Biochemist: The target is a type II toxin-antitoxin system RelE/ParE family toxin from Streptomycetaceae.

Target sequence: MYALKYDATIAAVWDSLPPSVSARLSDVLASACTDPFTVTVPYGEDDGIMRMLVLDEVLVVIYLGHQTKTLHIYQIDYLG

Starting nanobody, numbered sequentially: EVQLVESGGGLVQAGGSLRLSCVASGIRIGIRDMAWYRQPPGNERDWVATIYLTETDYADSVKGRFTVSRDNAKNTLYLQMNSLEPEDTATYYCWDEVKKIWGQGTLVTVSS

Structure prediction before any mutation:
Amino acid sequence: MYALKYDATIAAVWDSLPPSVSARLSDVLASACTDPFTVTVPYGEDDGIMRMLVLDEVLVVIYLGHQTKTLHIYQIDYLG
Amino acid sequence: EVQLVESGGGLVQAGGSLRLSCVASGIRIGIRDMAWYRQPPGNERDWVATIYLTETDYADSVKGRFTVSRDNAKNTLYLQMNSLEPEDTATYYCWDEVKKIWGQGTLVTVSS
């Protein structure tokens, strides 16, 4: 199981999301922390590190620290 | 502005149960590391429990009796307290690790 990590900039973007979007994304992020490869697709080349969560209204780019068991939110794009 | 508002405290007999609520505004709690603390009368605030996205952690004194959870749709953090003892008497506060913000607290009194 991976621990979610994010900085204050990502937290601010997160806090601005519509409530329904943030709730759905929270569930998908919890799933990604349990099994990152099940709910994500590669971001660029499939290196097992840079990945995306793709929902209808939002794209989240993450990277995985396999040694530290961390999942880092790199970018949130609200497409809405 | 960010606000955390606790409720659900009260007087309860030893062995009883209570559920505390912490309603958040100005943040979306779904991914946040959030915590419950308590301050017994005349003492310092003590850590009770922390909720992460996929994990929870508890102080040894409350393990097996207290459960932290959240409802992301309601933006609300919960503390279910079972098998209460007089030593659990305290004002209970919720806490957001990112904003470093406390709620106003809710008083729990456990009588023998």

Structural biologist: The structures are all models, so every effect on binding is computed rather than measured.

Biochemist: The first candidate is I31T. The nanobody's Ile31, in CDR1, packs against the target's Leu4, Tyr6 and Trp14, and its backbone hydrogen-bonds to Tyr6. Should this mutation go into affinity maturation?

Structural biologist: No; it is predicted to undermine binding, and the starting design remains the current lead. No reliable pose emerges, but threonine is smaller and more polar, so it probably covers that hydrophobic patch less well.

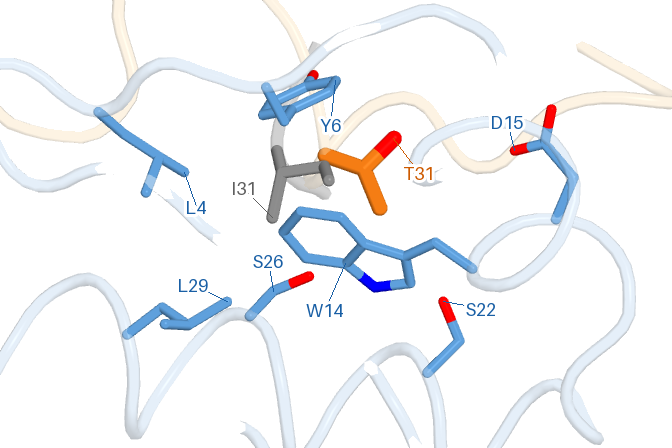
I31T near the target's Leu4, Tyr6 and Trp14, with the old side chain gray, the new one orange and target residues blue. Dashes in these pictures mark polar contacts in a single prediction; the text follows the consensus of the predictions, so the two can differ.

Biochemist: In CDR2, Leu53 rests on the target's Leu4, Leu29 and Ala30. Claim: L53I binds better than the current lead. Agree or disagree?

Structural biologist: Disagree; predicted binding is about equal, so leucine stays. The pose is uncertain, though keeping the same size and hydrophobicity may explain the tolerance.

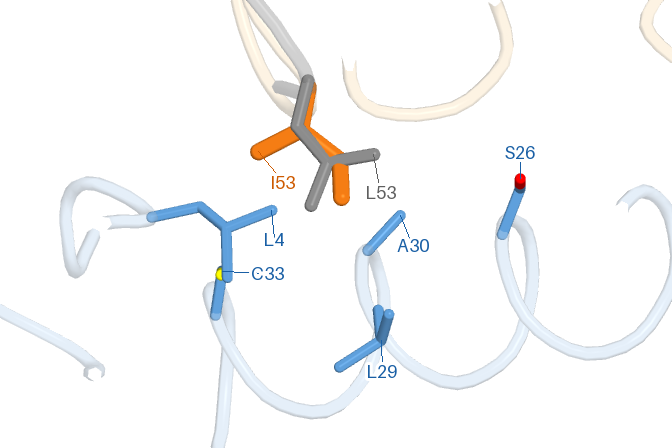
L53I beside the target's Leu4, Leu29 and Ala30.

Biochemist: Glu55, also in CDR2, only grazes the target's Met1. After E55S, does the nanobody bind more or less avidly?

Structural biologist: Apparently neither; modelled binding looks unchanged, and the mutation is set aside. Ser55 makes no lasting contact, and the glutamate probably had little to lose.

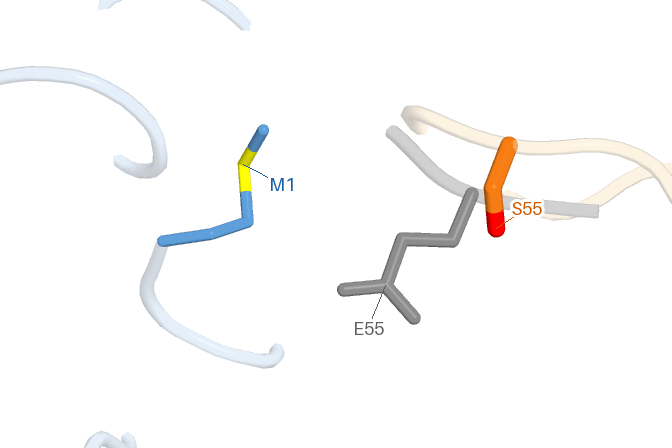
E55S near the target's Met1.

Biochemist: Ile27 in CDR1 lies against the target's Asp15. Is the effect of I27R on affinity positive, negative or null?

Structural biologist: Negative, by prediction, so isoleucine stays. Arginine might look like a partner for aspartate, but the model finds no convincing arrangement. A nearby opposite charge is apparently not enough.

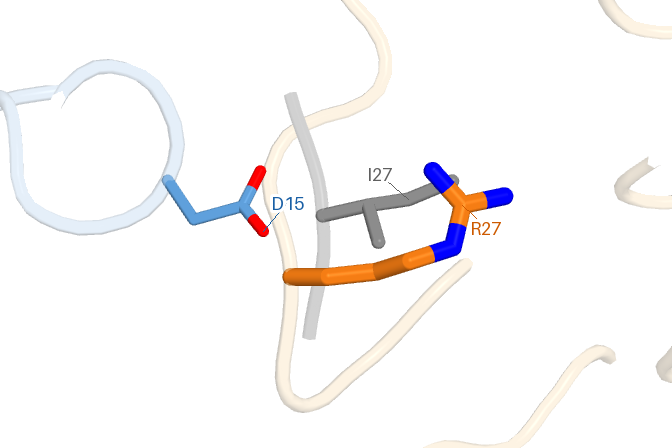
I27R beside the target's Asp15.

Biochemist: Gly30 in CDR1 just brushes the target's Ser26. True or false: G30R changes binding very little.

Structural biologist: False; predicted binding deteriorates, and we keep glycine. The placement is unresolved. There may be no room for arginine against the target's helix, or the loop may need glycine's backbone freedom.

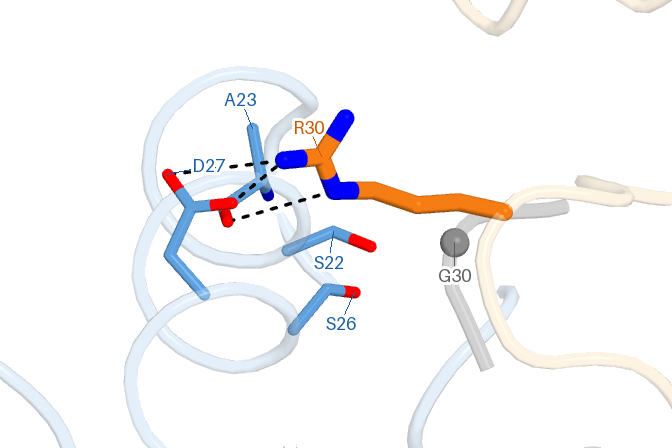
G30R facing the target's Ser22, Ala23, Ser26 and Asp27.

Biochemist: L53P replaces the leucine that sits on the target's Leu4, Leu29 and Ala30. Should it go into maturation?

Structural biologist: No; it is expected to weaken binding. Without a dependable pose I can only infer why: proline has less reach than leucine and constrains the CDR2 backbone.

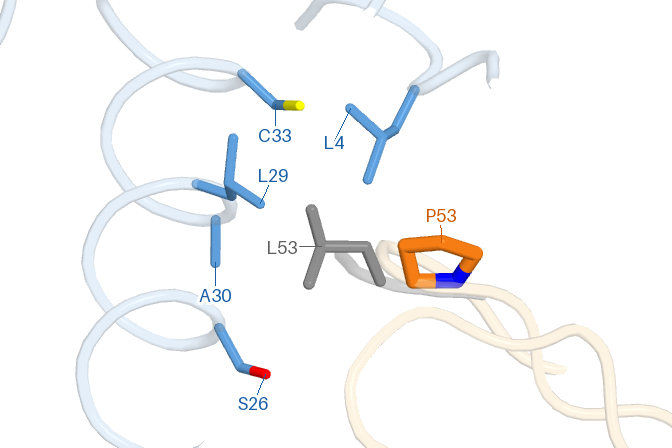
L53P near the target's Leu4, Leu29 and Ala30.

Biochemist: Arg28 in CDR1 packs against the target's Trp14, Asp15, Pro19 and Ser22, with a hydrogen bond from its backbone to Asp15. Claim: R28N is a better binder. Do you agree?

Structural biologist: Agree; it is predicted to bind better and becomes the current lead. Asn28's backbone hydrogen-bonds to Trp14 and Asp15, while its side chain bonds to the target's backbone at Trp14, Asp15 and Leu17. It also packs against Trp14 and Ser22. A short amide, able to donate and accept hydrogen bonds, seems well matched to the exposed backbone at this helix end.

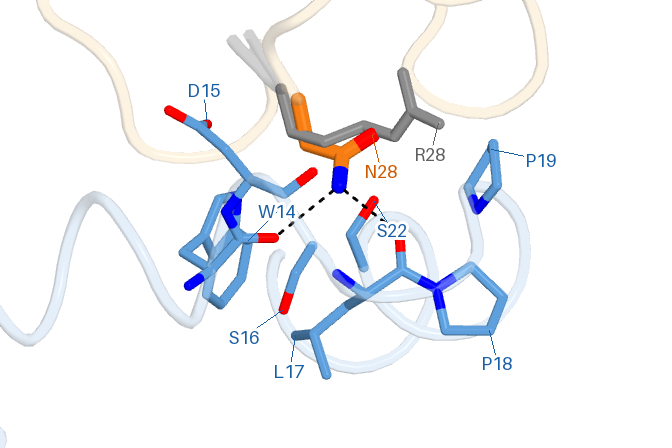
R28N among the target's Trp14, Asp15, Leu17, Pro19 and Ser22.

Biochemist: Next come N28R and T54I together. Asn28 has that hydrogen-bond network, and Thr54 in CDR2 contacts the target's Met1 and Ala30. More avid binding, or less?

Structural biologist: Less, the model suggests, so neither is kept. No clear pose forms. Restoring arginine undoes the earlier gain and could explain the drop, which leaves the effect of T54I unknown.

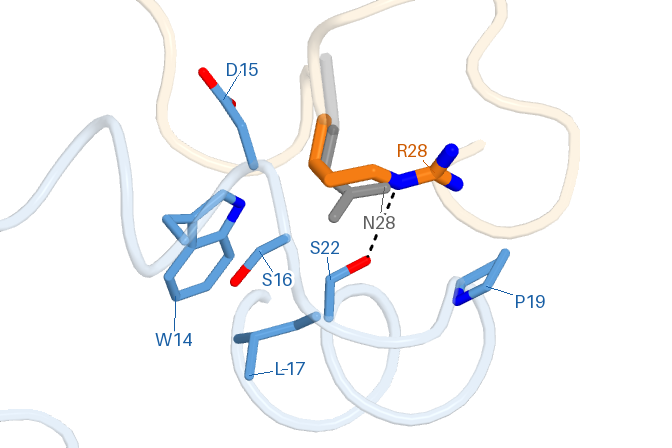
N28R near the target's Trp14, Asp15, Leu17 and Ser22.

Biochemist: N28I replaces the same asparagine, which bonds to the target's Trp14, Asp15 and Leu17. Positive, negative or null?

Structural biologist: Negative in the prediction; asparagine stays. The geometry is uncertain, but isoleucine's side chain cannot hydrogen-bond, so it would likely leave those backbone groups without a partner.

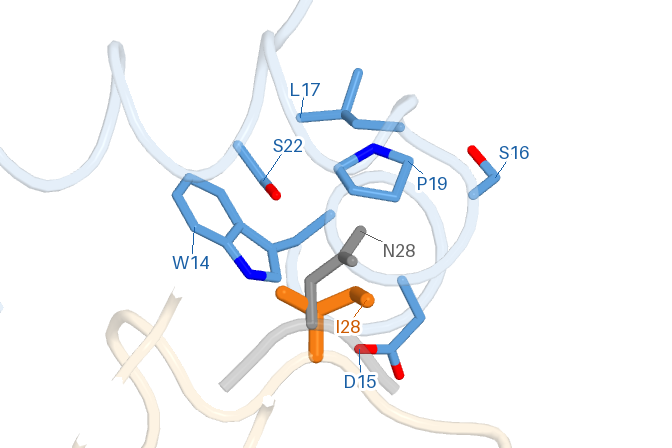
N28I near the target's Trp14, Asp15 and Leu17.

Biochemist: Arg32 in CDR1 forms a salt bridge with the target's Asp15. True or false: R32H makes little difference to binding.

Structural biologist: False; predicted binding improves, and this is now the current lead, carrying R28N and R32H. His32 hydrogen-bonds to Asp15, and the nanobody's Lys99 in CDR3 gains a salt bridge to that same aspartate. The smaller histidine may let both loops share it.

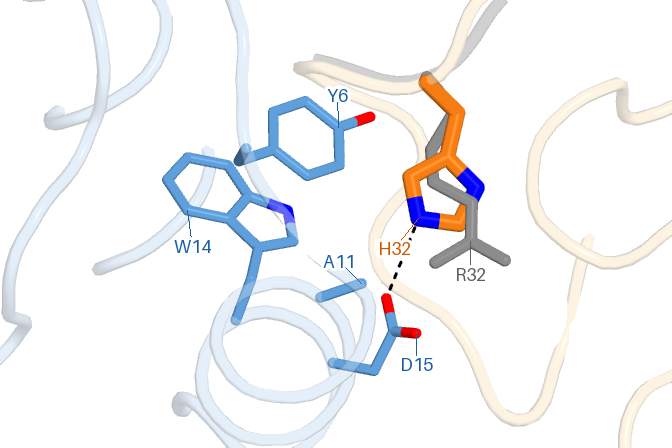
R32H with the target's Tyr6, Ala11, Trp14 and Asp15.

Biochemist: In the current lead, Asn28 hydrogen-bonds to the target's Ser22 as well as the backbone of Trp14, Asp15 and Leu17. Should N28D go into maturation?

Structural biologist: No; it is predicted to undermine binding severely, and no credible pose remains. Aspartate has nearly the same shape but lacks the amide's hydrogen-bond donor. It would probably face backbone carbonyls and Asp15 with an unwelcome negative charge.

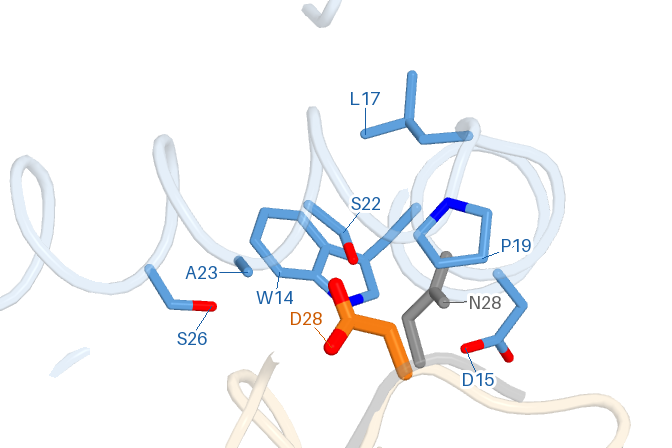
N28D laid onto the earlier design's pose, near the target's Trp14, Asp15, Leu17 and Ser22.

Biochemist: Gly30 now lightly touches the target's Trp14 and Ser26. Claim: G30A outperforms the current lead. Agree or disagree?

Structural biologist: Disagree; predicted binding is far worse, so glycine stays. The model cannot settle on a complex. If even a methyl group is too much, a very tight fit or a glycine-specific loop shape seems likely.

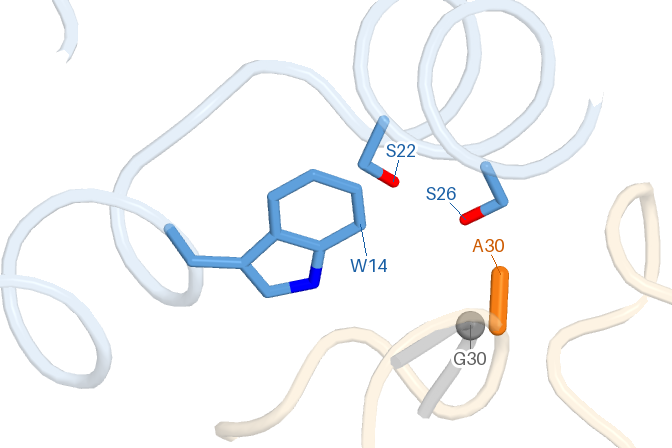
G30A laid onto the earlier design's pose, beside the target's Trp14, Ser22 and Ser26.

Biochemist: Now I27V with L53Y. Ile27 leans on the target's Asp15, and Leu53 on Leu4, Leu29 and Ala30. Does the variant bind more or less avidly?

Structural biologist: Much less avidly, by prediction, and both are dropped. The docking is unclear. Valine may lose some packing and tyrosine may crowd its patch, but their effects cannot be separated.

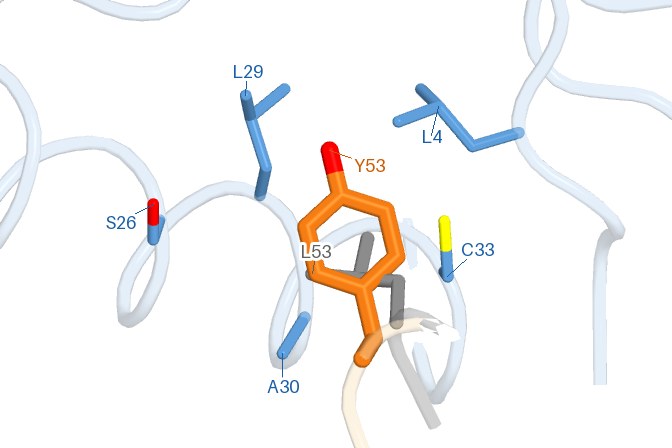
L53Y laid onto the earlier design's pose, by the target's Leu4, Leu29 and Ala30.

Biochemist: His32 hydrogen-bonds to the target's Asp15. Is the effect of H32M positive, negative or null?

Structural biologist: Strongly negative in the model, so histidine stays. There is no trustworthy pose. Arginine and histidine can both donate a hydrogen bond to the carboxylate, whereas methionine cannot, which probably accounts for the loss.

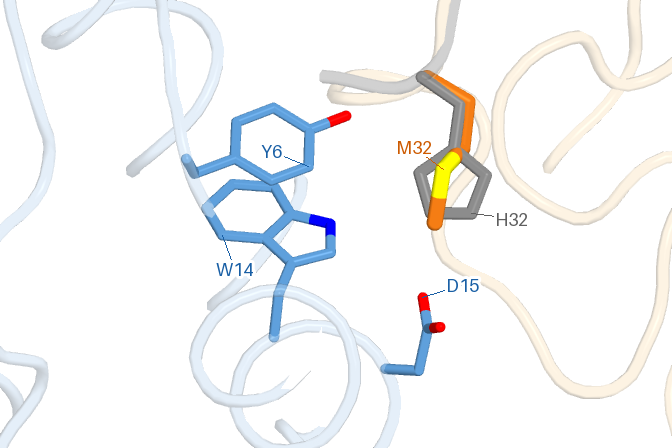
H32M laid onto the earlier design's pose, near the target's Tyr6, Trp14 and Asp15.

Biochemist: Take I31M with L53F. Ile31 covers the target's Leu4, Tyr6 and Trp14, and Leu53 covers Leu4, Leu29 and Ala30. True or false: binding barely changes.

Structural biologist: False; predicted binding deteriorates sharply, and neither is carried forward. The arrangement is unresolved. Both replacements are hydrophobic, so shape may matter around Leu4, though I cannot assign the loss to either one.

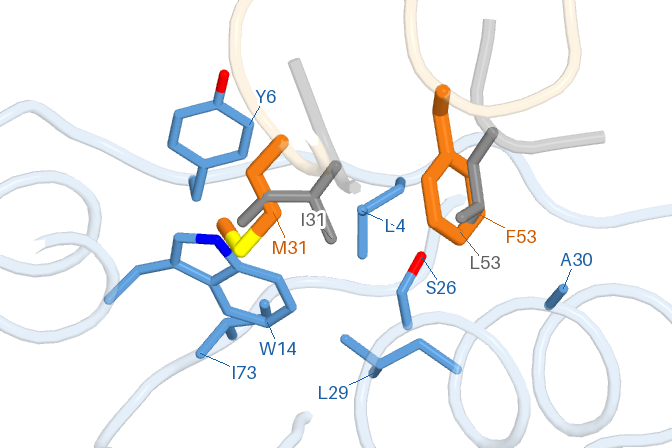
I31M and L53F with the target's Leu4, Tyr6, Trp14, Leu29 and Ala30.

Biochemist: I31Q alone replaces that isoleucine on the target's Leu4, Tyr6 and Trp14. Should it go into maturation?

Structural biologist: No; binding is expected to fall steeply. The model offers no firm placement. As with threonine, the likely problem is a polar group against a surface that prefers hydrocarbon.

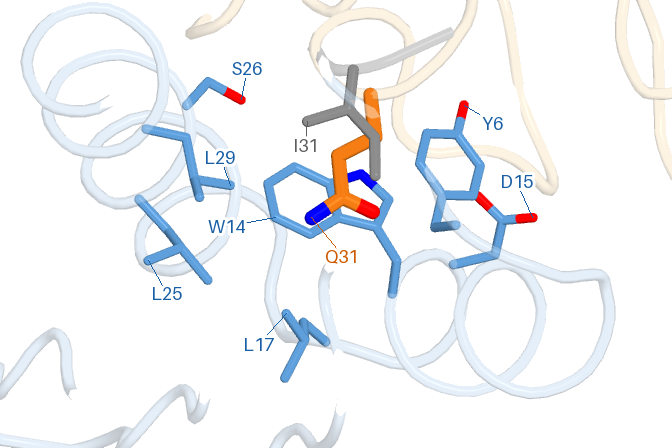
I31Q laid onto the earlier design's pose, near the target's Tyr6, Trp14 and Leu29.

Biochemist: L53S changes the residue contacting the target's Leu4, Leu29 and Ala30. Claim: it binds better than the current lead. Your view?

Structural biologist: Disagree; it is predicted to bind far worse, so leucine stays. The pose is doubtful, but a small, polar serine would presumably leave bare a patch that leucine or isoleucine can cover.

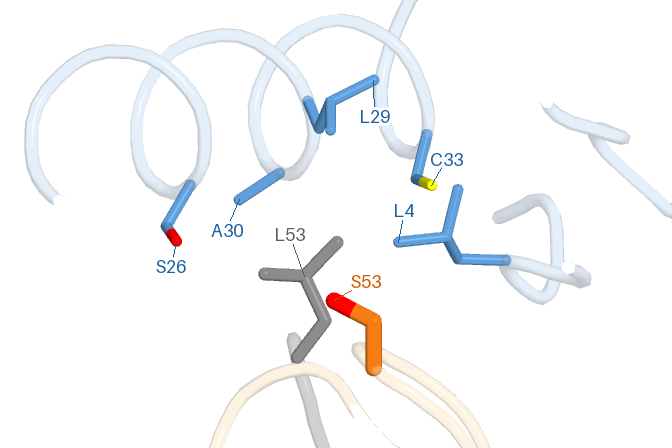
L53S facing the target's Leu4, Leu29 and Ala30.

Biochemist: G30Q replaces the glycine skimming the target's Trp14 and Ser26. More avid, or less?

Structural biologist: Far less, according to the model, and glycine is retained. Again no well-defined complex appears. Arginine, alanine and glutamine differ widely yet all fare worse, suggesting that having a side chain at all is the difficulty.

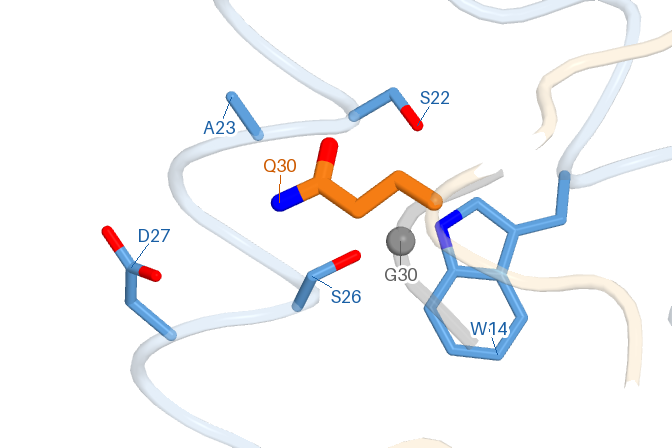
G30Q near the target's Trp14, Ser22 and Ser26.

Biochemist: In CDR3, Val98 packs against the target's Tyr6, and Lys99 forms the salt bridge with Asp15. Is the effect of V98R with K99R positive, negative or null?

Structural biologist: Positive, with a large predicted gain, making this the current lead. Arg98 still packs against Tyr6, reaches Ala11 and hydrogen-bonds to Tyr6's backbone. Arg99 keeps the salt bridge with Asp15. Arginine's long stem and polar tip may let position 98 both pack and bond, while at 99 its flat charged group could suit the carboxylate. Since they change together, neither can take the credit alone.

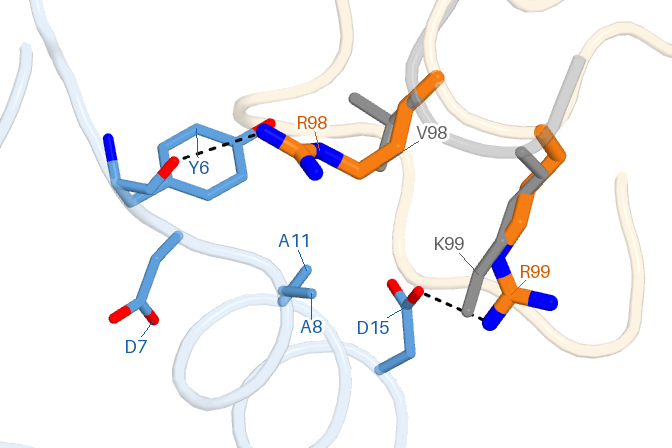
V98R and K99R with the target's Tyr6, Ala11 and Asp15.

Biochemist: Which design is best overall?

Structural biologist: That one, with R28N, R32H, V98R and K99R. It is predicted to bind far better than the starting nanobody, and its interface is modelled with confidence.

Final sequence: EVQLVESGGGLVQAGGSLRLSCVASGINIGIHDMAWYRQPPGNERDWVATIYLTETDYADSVKGRFTVSRDNAKNTLYLQMNSLEPEDTATYYCWDERRKIWGQGTLVTVSS

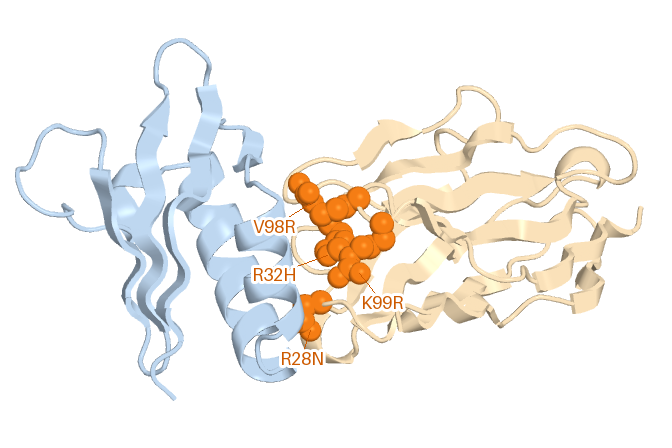
The whole final complex, with the target pale blue, the nanobody pale orange and side chains that differ from the start as orange spheres.

Biochemist: So what does this target want from a binder?

Structural biologist: The predictions favor a set of polar partners around the target's Asp15. On the nanobody, that means asparagine at 28 to bond with the backbone at the helix end, histidine at 32 to hydrogen-bond to the carboxylate, and a positive residue at 99 for the salt bridge. Arginines at 98 and 99 are favored as a pair, with Arg98 engaging the target's Tyr6 and Ala11.

They also favor branched hydrophobic side chains around the target's Leu4: Ile31 against Tyr6 and Trp14, and Leu53 against Leu29 and Ala30, where isoleucine seems tolerated. Position 30 is best left as glycine. The nanobody's Ile27, Thr54 and framework Asn72 supply further packing, though their preferences are less explored, and position 55 seems to matter little.

The models argue against aspartate, isoleucine or arginine at 28, methionine at 32, arginine at 27, polar residues at 31, and serine or proline at 53. Aromatics at 53 are suspect, but appear only alongside other mutations.